The starting design is a nanobody modelled against a type II toxin-antitoxin system RelE/ParE family toxin from Planctomycetales. All structures and binding outcomes here come from computation, not experiment. Numbering is sequential along each chain.

Target: MSRRVSLTDRARRQLDDAAEWWSKNRSAEQAERWADLFTQAILDLGESAQRQPRARESKSLPIELRELLFGLGKKPSHRALFAIRPDQVVVYAIRHVSQSDVGIDDL

Starting design: QVQLQESGGGLVQAGGSLRLSCAASGTSISLYAMGWYRQAPGKERELVAGIKLSGSTNYADSVKSRFTISRDNAKNTVYLQMNSLKPEDTAVYYCAAGAPARRSPAYWGQGTQVTVSS

Backbone model:
């Protein structure tokens, strides 16, 4: 069953910021490739969300948080943190994999 | 498969107003930067207004303060409110979408004609 995928205001800002970082720090071409592929991976959560692993932070939070790991190479660079609702997937955060754990105030 | 469909174009007298709509299907626009472009005969297509995922906007100098881009993610629709129209605003207006930080949009609508009579 496919669910619609939505992002919180914070997650949208974080996705914008990450894409801008790629553009400034690598190349416009790599930024476009990264953003195109990551956006598609996030959209695919409409069908794949229940197959994604729980995020390490989930046990410390009042919601079941899952993660989508993504990178252009073999190692992931970013994670999308989301929860599954009956009718939608809600993406709460987009973080570089090296960033510290999210807490309730980061969601 | 992203599809974009513009509407709301037409003929309007100088000084008038028009509101363009762009309905998206096949995706959620909440994941895309959205923009309006225009192309007058014999000229290159130019960015008129853009809106990021965050809601931040940018405008061409020639339309600043007269045009407003907005998005309604729940309706999967982007708008361009055009006020104080001038004959030089006459062009085909295109809706476009792309992932964040893209220099060129990946997806384009078919265009809607706006004609401003003097």
């Amino acid at each position: 069953m496919s669910r619609r995928v939505s992002l919180t205001d914070r997650a949208r800002r974080q996705l914008d910021d990450a894409a801008e970082w790629w553009s400034k720090n690598r190349s416009a071409e790599q930024a476009e490739r990264w953003a195109d592929l990551f956006t598609q991976a996030i959209l695919d959560l409409g069908e794949s969300a229940q197959r994604q692993p729980r995020a390490r932070e989930s046990k410390s939070l009042p919601i079941e948080l899952r993660e989508l790991l993504f990178g252009l190479g073999k190692k992931p660079s970013h994670r999308a943190l989301f929860a599954i609702r009956p009718d939608q997937v809600v993406v709460y955060a987009i973080r570089h994999v090296s960033q510290s754990d999210v807490g309730i105030d980061d969601l | 498969q992203v599809q974009l469909q513009e509407s709301g174009g037409g003929l309007v007298q100088a000084g008038g107003s028009l509101r363009l709509s762009c309905a998206a299907s096949g995706t959620s626009i909440s994941l895309y930067a959205m923009g309006w472009y225009r192309q007058a005969p014999g000229k290159e297509r130019e960015l008129v207004a853009g809106i990021k995922l965050s809601g931040s906007t940018n405008y061409a100098d020639s339309v600043k303060s007269r045009f407003t881009i907005s998005r309604d993610n729940a309706k999967n629709t982007v708008y361009l409110q055009m006020n104080s129209l001038k004959p030089e605003d006459t062009a085909v207006y295109y809706c476009a979408a792309g992932a964040p930080a893209r220099r060129s949009p990946a997806y384009w609508g078919q265009g809607t004609q706006v004609t401003v009579s003097s």

All three binder loops meet the toxin. In CDR1, Leu31 rests against target Leu7, Ile42 and Leu43, and Tyr32 against target Thr39. CDR2 hydrogen-bonds to target Arg12 and Asp16, while CDR3 lies across a helical surface bearing target Glu32 and Asp36. Each variant is compared with the parent sequence, the best design so far.

## Variant 1

Problem: What does R102K do in CDR3?

Solution: It is predicted to be deleterious. Lysine keeps the salt bridge to target Asp36 but loses arginine's packing against target Glu32 and Asp36, suggesting that shape matters alongside charge.

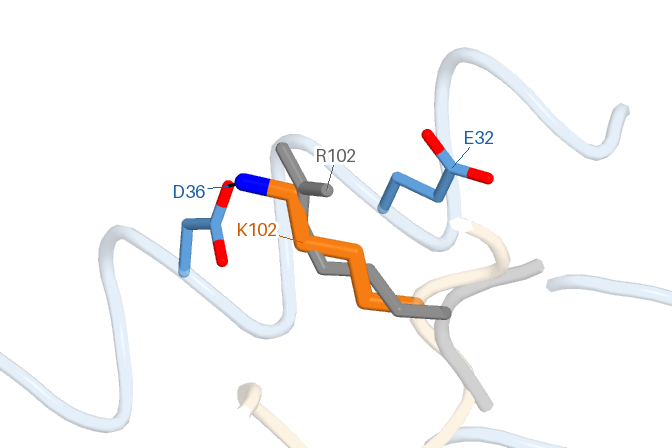
R102K near target Glu32 and Asp36, with the old side chain gray, the new orange and target residues blue. The close-ups each come from a single predicted structure, whose polar contacts are dashed; the text counts only contacts that most of the models share.

## Variant 2

Problem: How does A99P in CDR3 fare?

Solution: It is a predicted gain and is kept. Proline retains alanine's contacts with target Ala35 and Asp36 and adds Thr39. Its ring may also steady the loop.

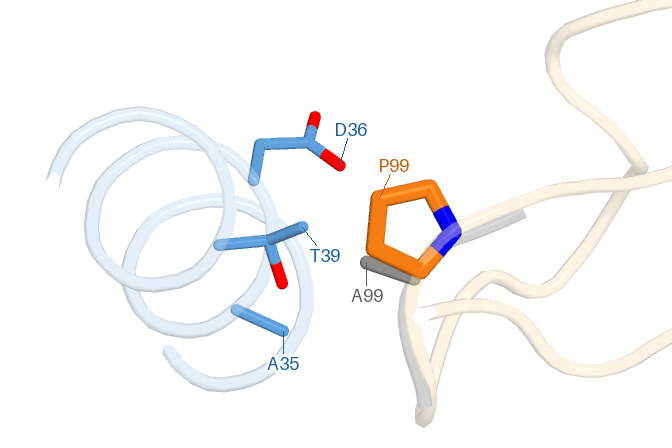
A99P beside target Ala35, Asp36 and Thr39.

## Variant 3

Problem: What follows from S54A in CDR2?

Solution: It is computed to be favorable and joins the parent sequence. The serine hydroxyl's hydrogen bond to target Asp16 disappears, while the backbone bond and packing against target Arg13 remain. The hydroxyl may not have repaid the cost of shedding water.

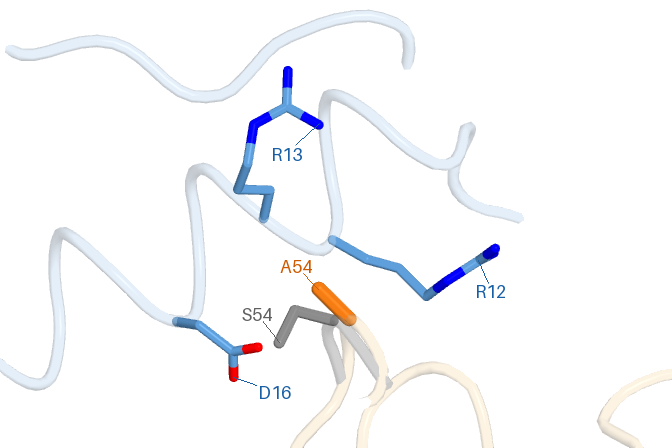
S54A with target Arg12, Arg13 and Asp16.

## Variant 4

Problem: What happens when CDR1 takes S30G and L31K?

Solution: The pair is a large predicted loss, and the binder cannot be placed reliably. Lysine probably suits the hydrophobic patch of target Leu7, Ile42 and Leu43 poorly, though glycine could also loosen the loop.

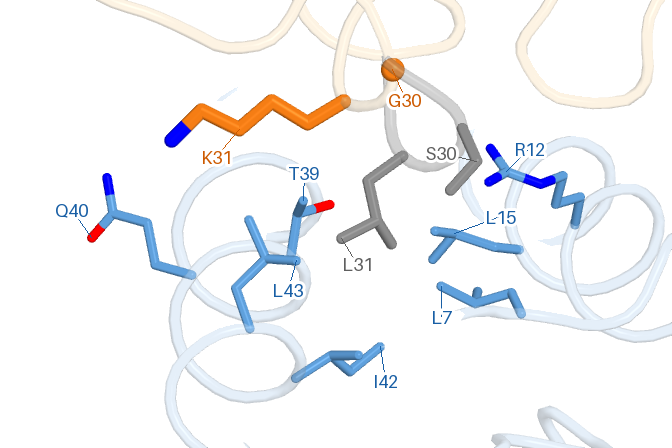
L31K and S30G near target Leu7, Arg12, Ile42 and Leu43.

## Variant 5

Problem: How do A54G in CDR2 and R102Y in CDR3 perform together?

Solution: They are inferior by the score. Glycine gives up packing against target Arg13, and tyrosine loses the salt bridge to target Asp36, only grazing Glu32. Either loss could be responsible.

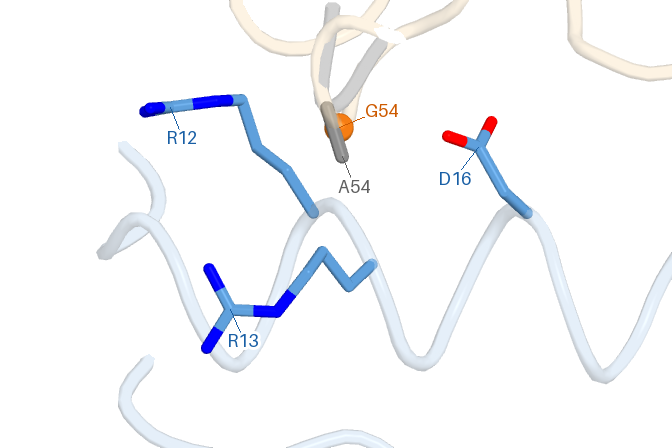
A54G beside target Arg12, Arg13 and Asp16.

## Variant 6

Problem: What about L53F in CDR2 with P100N in CDR3?

Solution: They are predicted to weaken binding greatly, and no dependable complex emerges. In the parent sequence, Leu53 lies against target Arg12, Leu15 and Asp16, and Pro100 against target Ala19. Added bulk or a looser loop might spoil that fit.

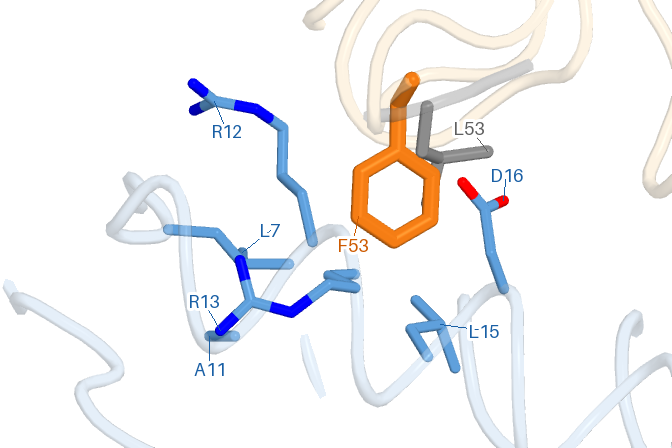
L53F, overlaid on the earlier pose, near target Arg12, Leu15 and Asp16.

## Variant 7

Problem: What results from A54S in CDR2 plus A101M in CDR3?

Solution: The result is a predicted loss. Serine regains its hydrogen bond to target Asp16 but leaves Arg13, while methionine exchanges target Ala31 for Glu20. Serine was already inferior here, so methionine's share is unclear.

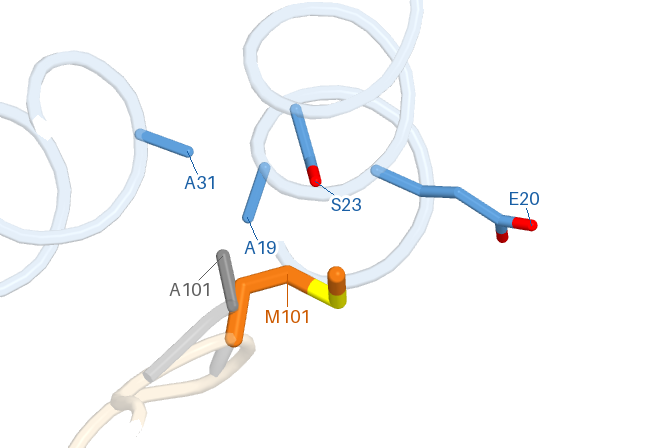
A101M among target Ala19, Glu20, Ser23 and Ala31.

## Variant 8

Problem: How does A101Y in CDR3 do alone?

Solution: It is computed to be strongly unfavorable. Alanine touches target Ala19 and Ala31, whereas tyrosine keeps Ala19 and turns toward Glu20. The space between the target's alanines seems too tight for an aromatic ring.

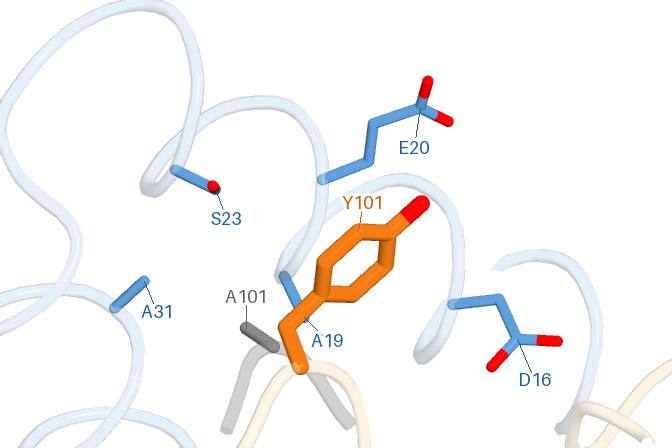
A101Y near target Ala19, Glu20 and Ala31.

## Variant 9

Problem: What do A33Y in CDR1 and L53I in CDR2 do?

Solution: They are far inferior by the score. Binder position 33 makes no consistent contact either way, and isoleucine stops packing against target Asp16. Binder Arg103 also loses its hold on target Glu32, hinting that one or both substitutions displace CDR3.

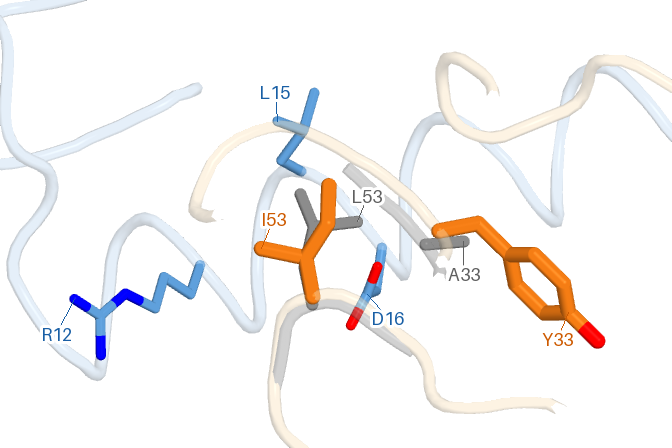
L53I and A33Y with target Arg12, Leu15 and Asp16.

## Variant 10

Problem: How do K52Y in CDR2 and R102D in CDR3 fare?

Solution: They are predicted to be highly deleterious, leaving the binder's placement uncertain. In the parent sequence, Lys52 touches target Asp16 and Arg102 pairs with target Asp36. Removing both positive charges and adding a negative one likely suits this acidic surface badly.

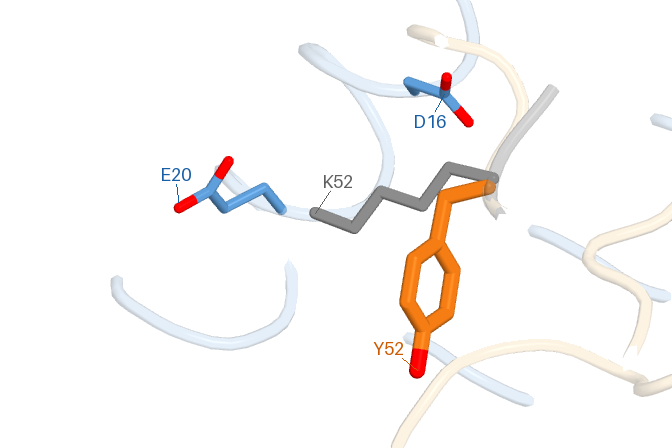
K52Y, overlaid on the earlier pose, beside target Asp16 and Glu20.

## Variant 11

Problem: What is the effect of A54V in CDR2?

Solution: It is predicted to weaken binding. Valine still touches target Arg13, but binder residues 53 and 54 both lose their backbone hydrogen bonds to target Asp16. The branched side chain may push the loop away.

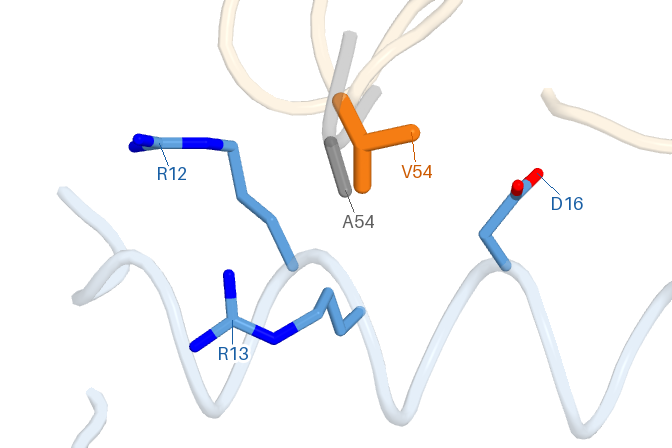
A54V near target Arg12, Arg13 and Asp16.

## Variant 12

Problem: How does P99N in CDR3 compare?

Solution: It is computed to be unfavorable. Asparagine adds a hydrogen bond to target Asp36 but no longer reaches Thr39. The new bond apparently cannot make up for proline's packing or rigidity.

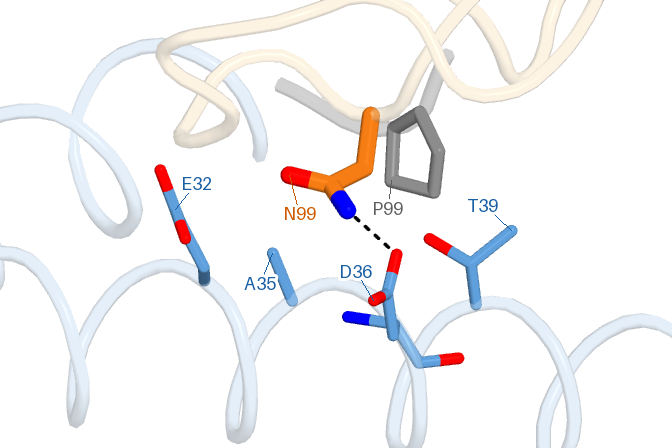
P99N with target Ala35, Asp36 and Thr39.

## Variant 13

Problem: What does L53F in CDR2 do by itself?

Solution: It brings a large predicted loss. Phenylalanine touches the same target residues as leucine, yet binder residues 53 and 54 lose their backbone bonds to target Asp16. The ring appears too bulky for the loop to sit closely.

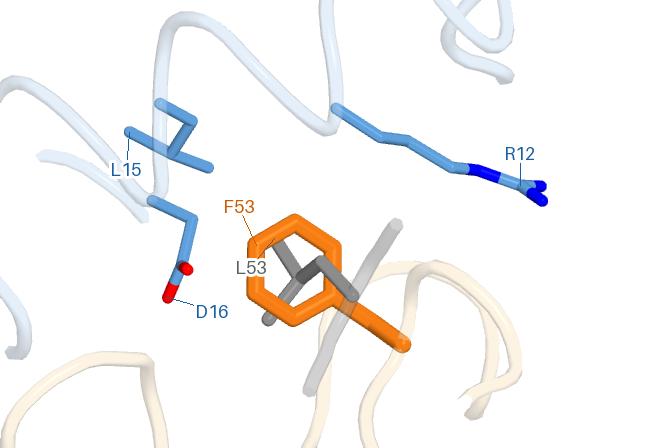
L53F beside target Arg12, Leu15 and Asp16.

## Variant 14

Problem: What comes of S30D in CDR1 with S104R in CDR3?

Solution: They are predicted to strengthen binding, and both are kept. Where serine only brushed target Arg12, aspartate forms salt bridges with target Arg4 and Arg12, lies against Ser6 and Leu7, and hydrogen-bonds to the Leu7 backbone. Binder Ser28 and framework Asn73 gain hydrogen bonds to the same strand. Binder position 104 hardly meets target Glu32 before or after, so the contacts point toward S30D, though neither substitution is tested alone.

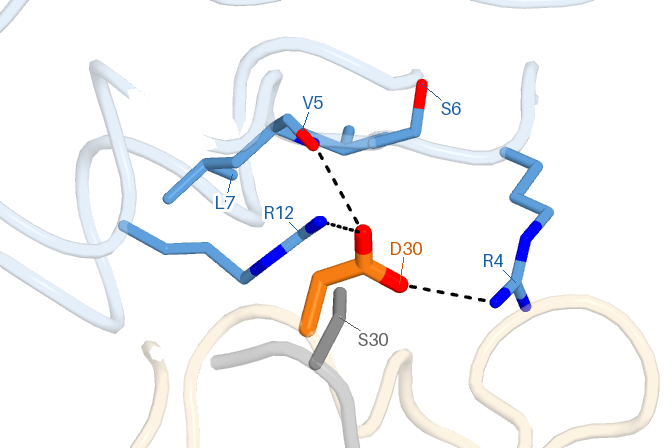
S30D with target Arg4, Ser6, Leu7 and Arg12.

## Variant 15

Problem: How does A106L in CDR3 perform?

Solution: It is predicted to be neutral and is not kept. Neither side chain makes lasting contact with the target, which probably explains the indifference.

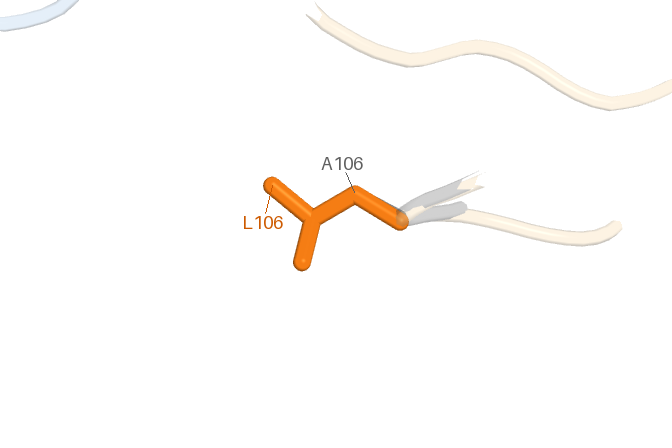
A106L, with no target residue close enough to draw.

## Variant 16

Problem: What happens with D30E in CDR1 and L53F in CDR2?

Solution: They are computed to be very unfavorable, with no trustworthy binding arrangement. The longer glutamate might disturb the pairing with target Arg4 and Arg12, but L53F was already damaging alone, so D30E cannot be judged.

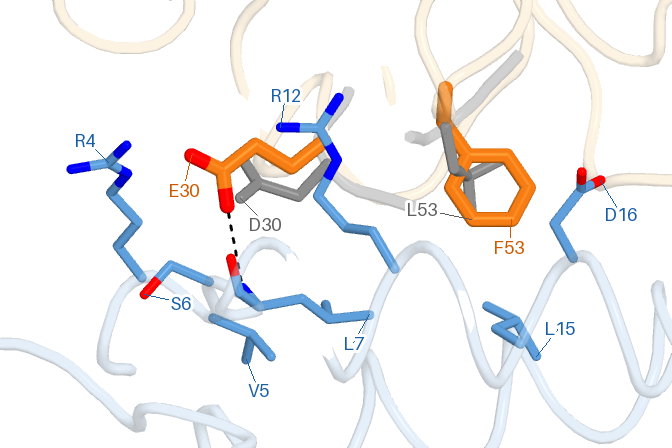
D30E and L53F near target Arg4, Arg12, Leu15 and Asp16.

## Variant 17

Problem: What does P99I do in CDR3?

Solution: It is far inferior by the score. Isoleucine keeps proline's contacts with target Ala35, Asp36 and Thr39, so these do not explain the result. Binder Tyr32, Leu53 and Pro100 each lose an interaction, suggesting that proline helps position the wider interface.

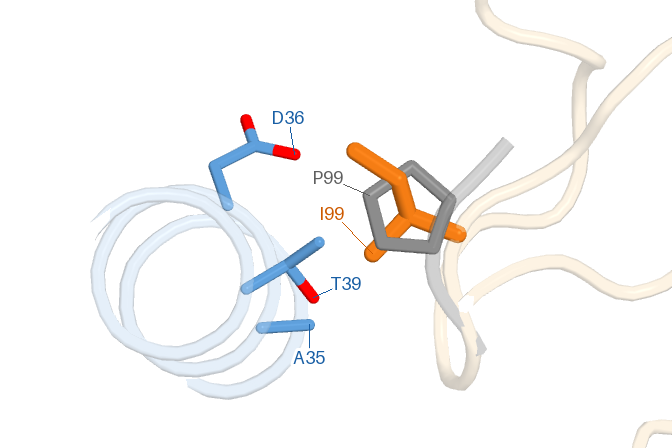
P99I beside target Ala35, Asp36 and Thr39.

## What the target wants

The best design carries S30D, S54A, A99P and S104R. It is far superior to the start by the score, and its interface is predicted with confidence.

Final design: QVQLQESGGGLVQAGGSLRLSCAASGTSIDLYAMGWYRQAPGKERELVAGIKLAGSTNYADSVKSRFTISRDNAKNTVYLQMNSLKPEDTAVYYCAAGPPARRRPAYWGQGTQVTVSS

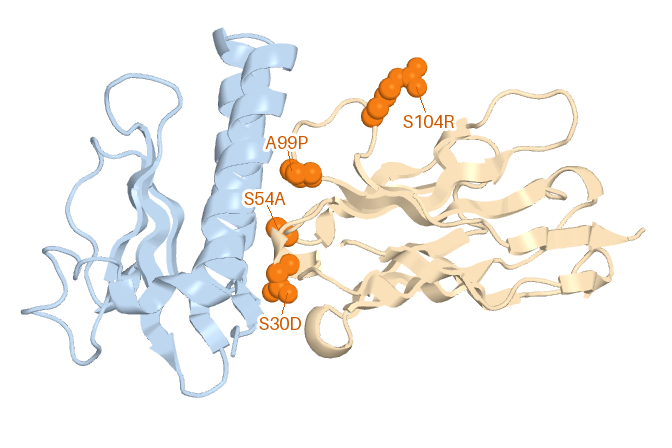
The final complex, with the target pale blue, the binder pale orange and side chains that differ from the start as orange spheres.

In CDR1, the predictions favor an acidic Asp30 between target Arg4 and Arg12, and a hydrophobic Leu31 on target Leu7, Ile42 and Leu43, though both were changed only in paired substitutions. In CDR2, they favor Leu53 and a small Ala54, which let the backbone bond to target Asp16. In CDR3, they favor a rigid Pro99, compact Pro100 and Ala101, and positive Arg102 and Arg103 facing target Glu29, Glu32 and Asp36.

They argue against aromatic bulk at binder positions 53 and 101, branching at 54 and replacing Pro99, and more tentatively against charge at 31 or an acid at 102. An added side-chain hydrogen bond at 54 or 99 is no substitute for a close fit.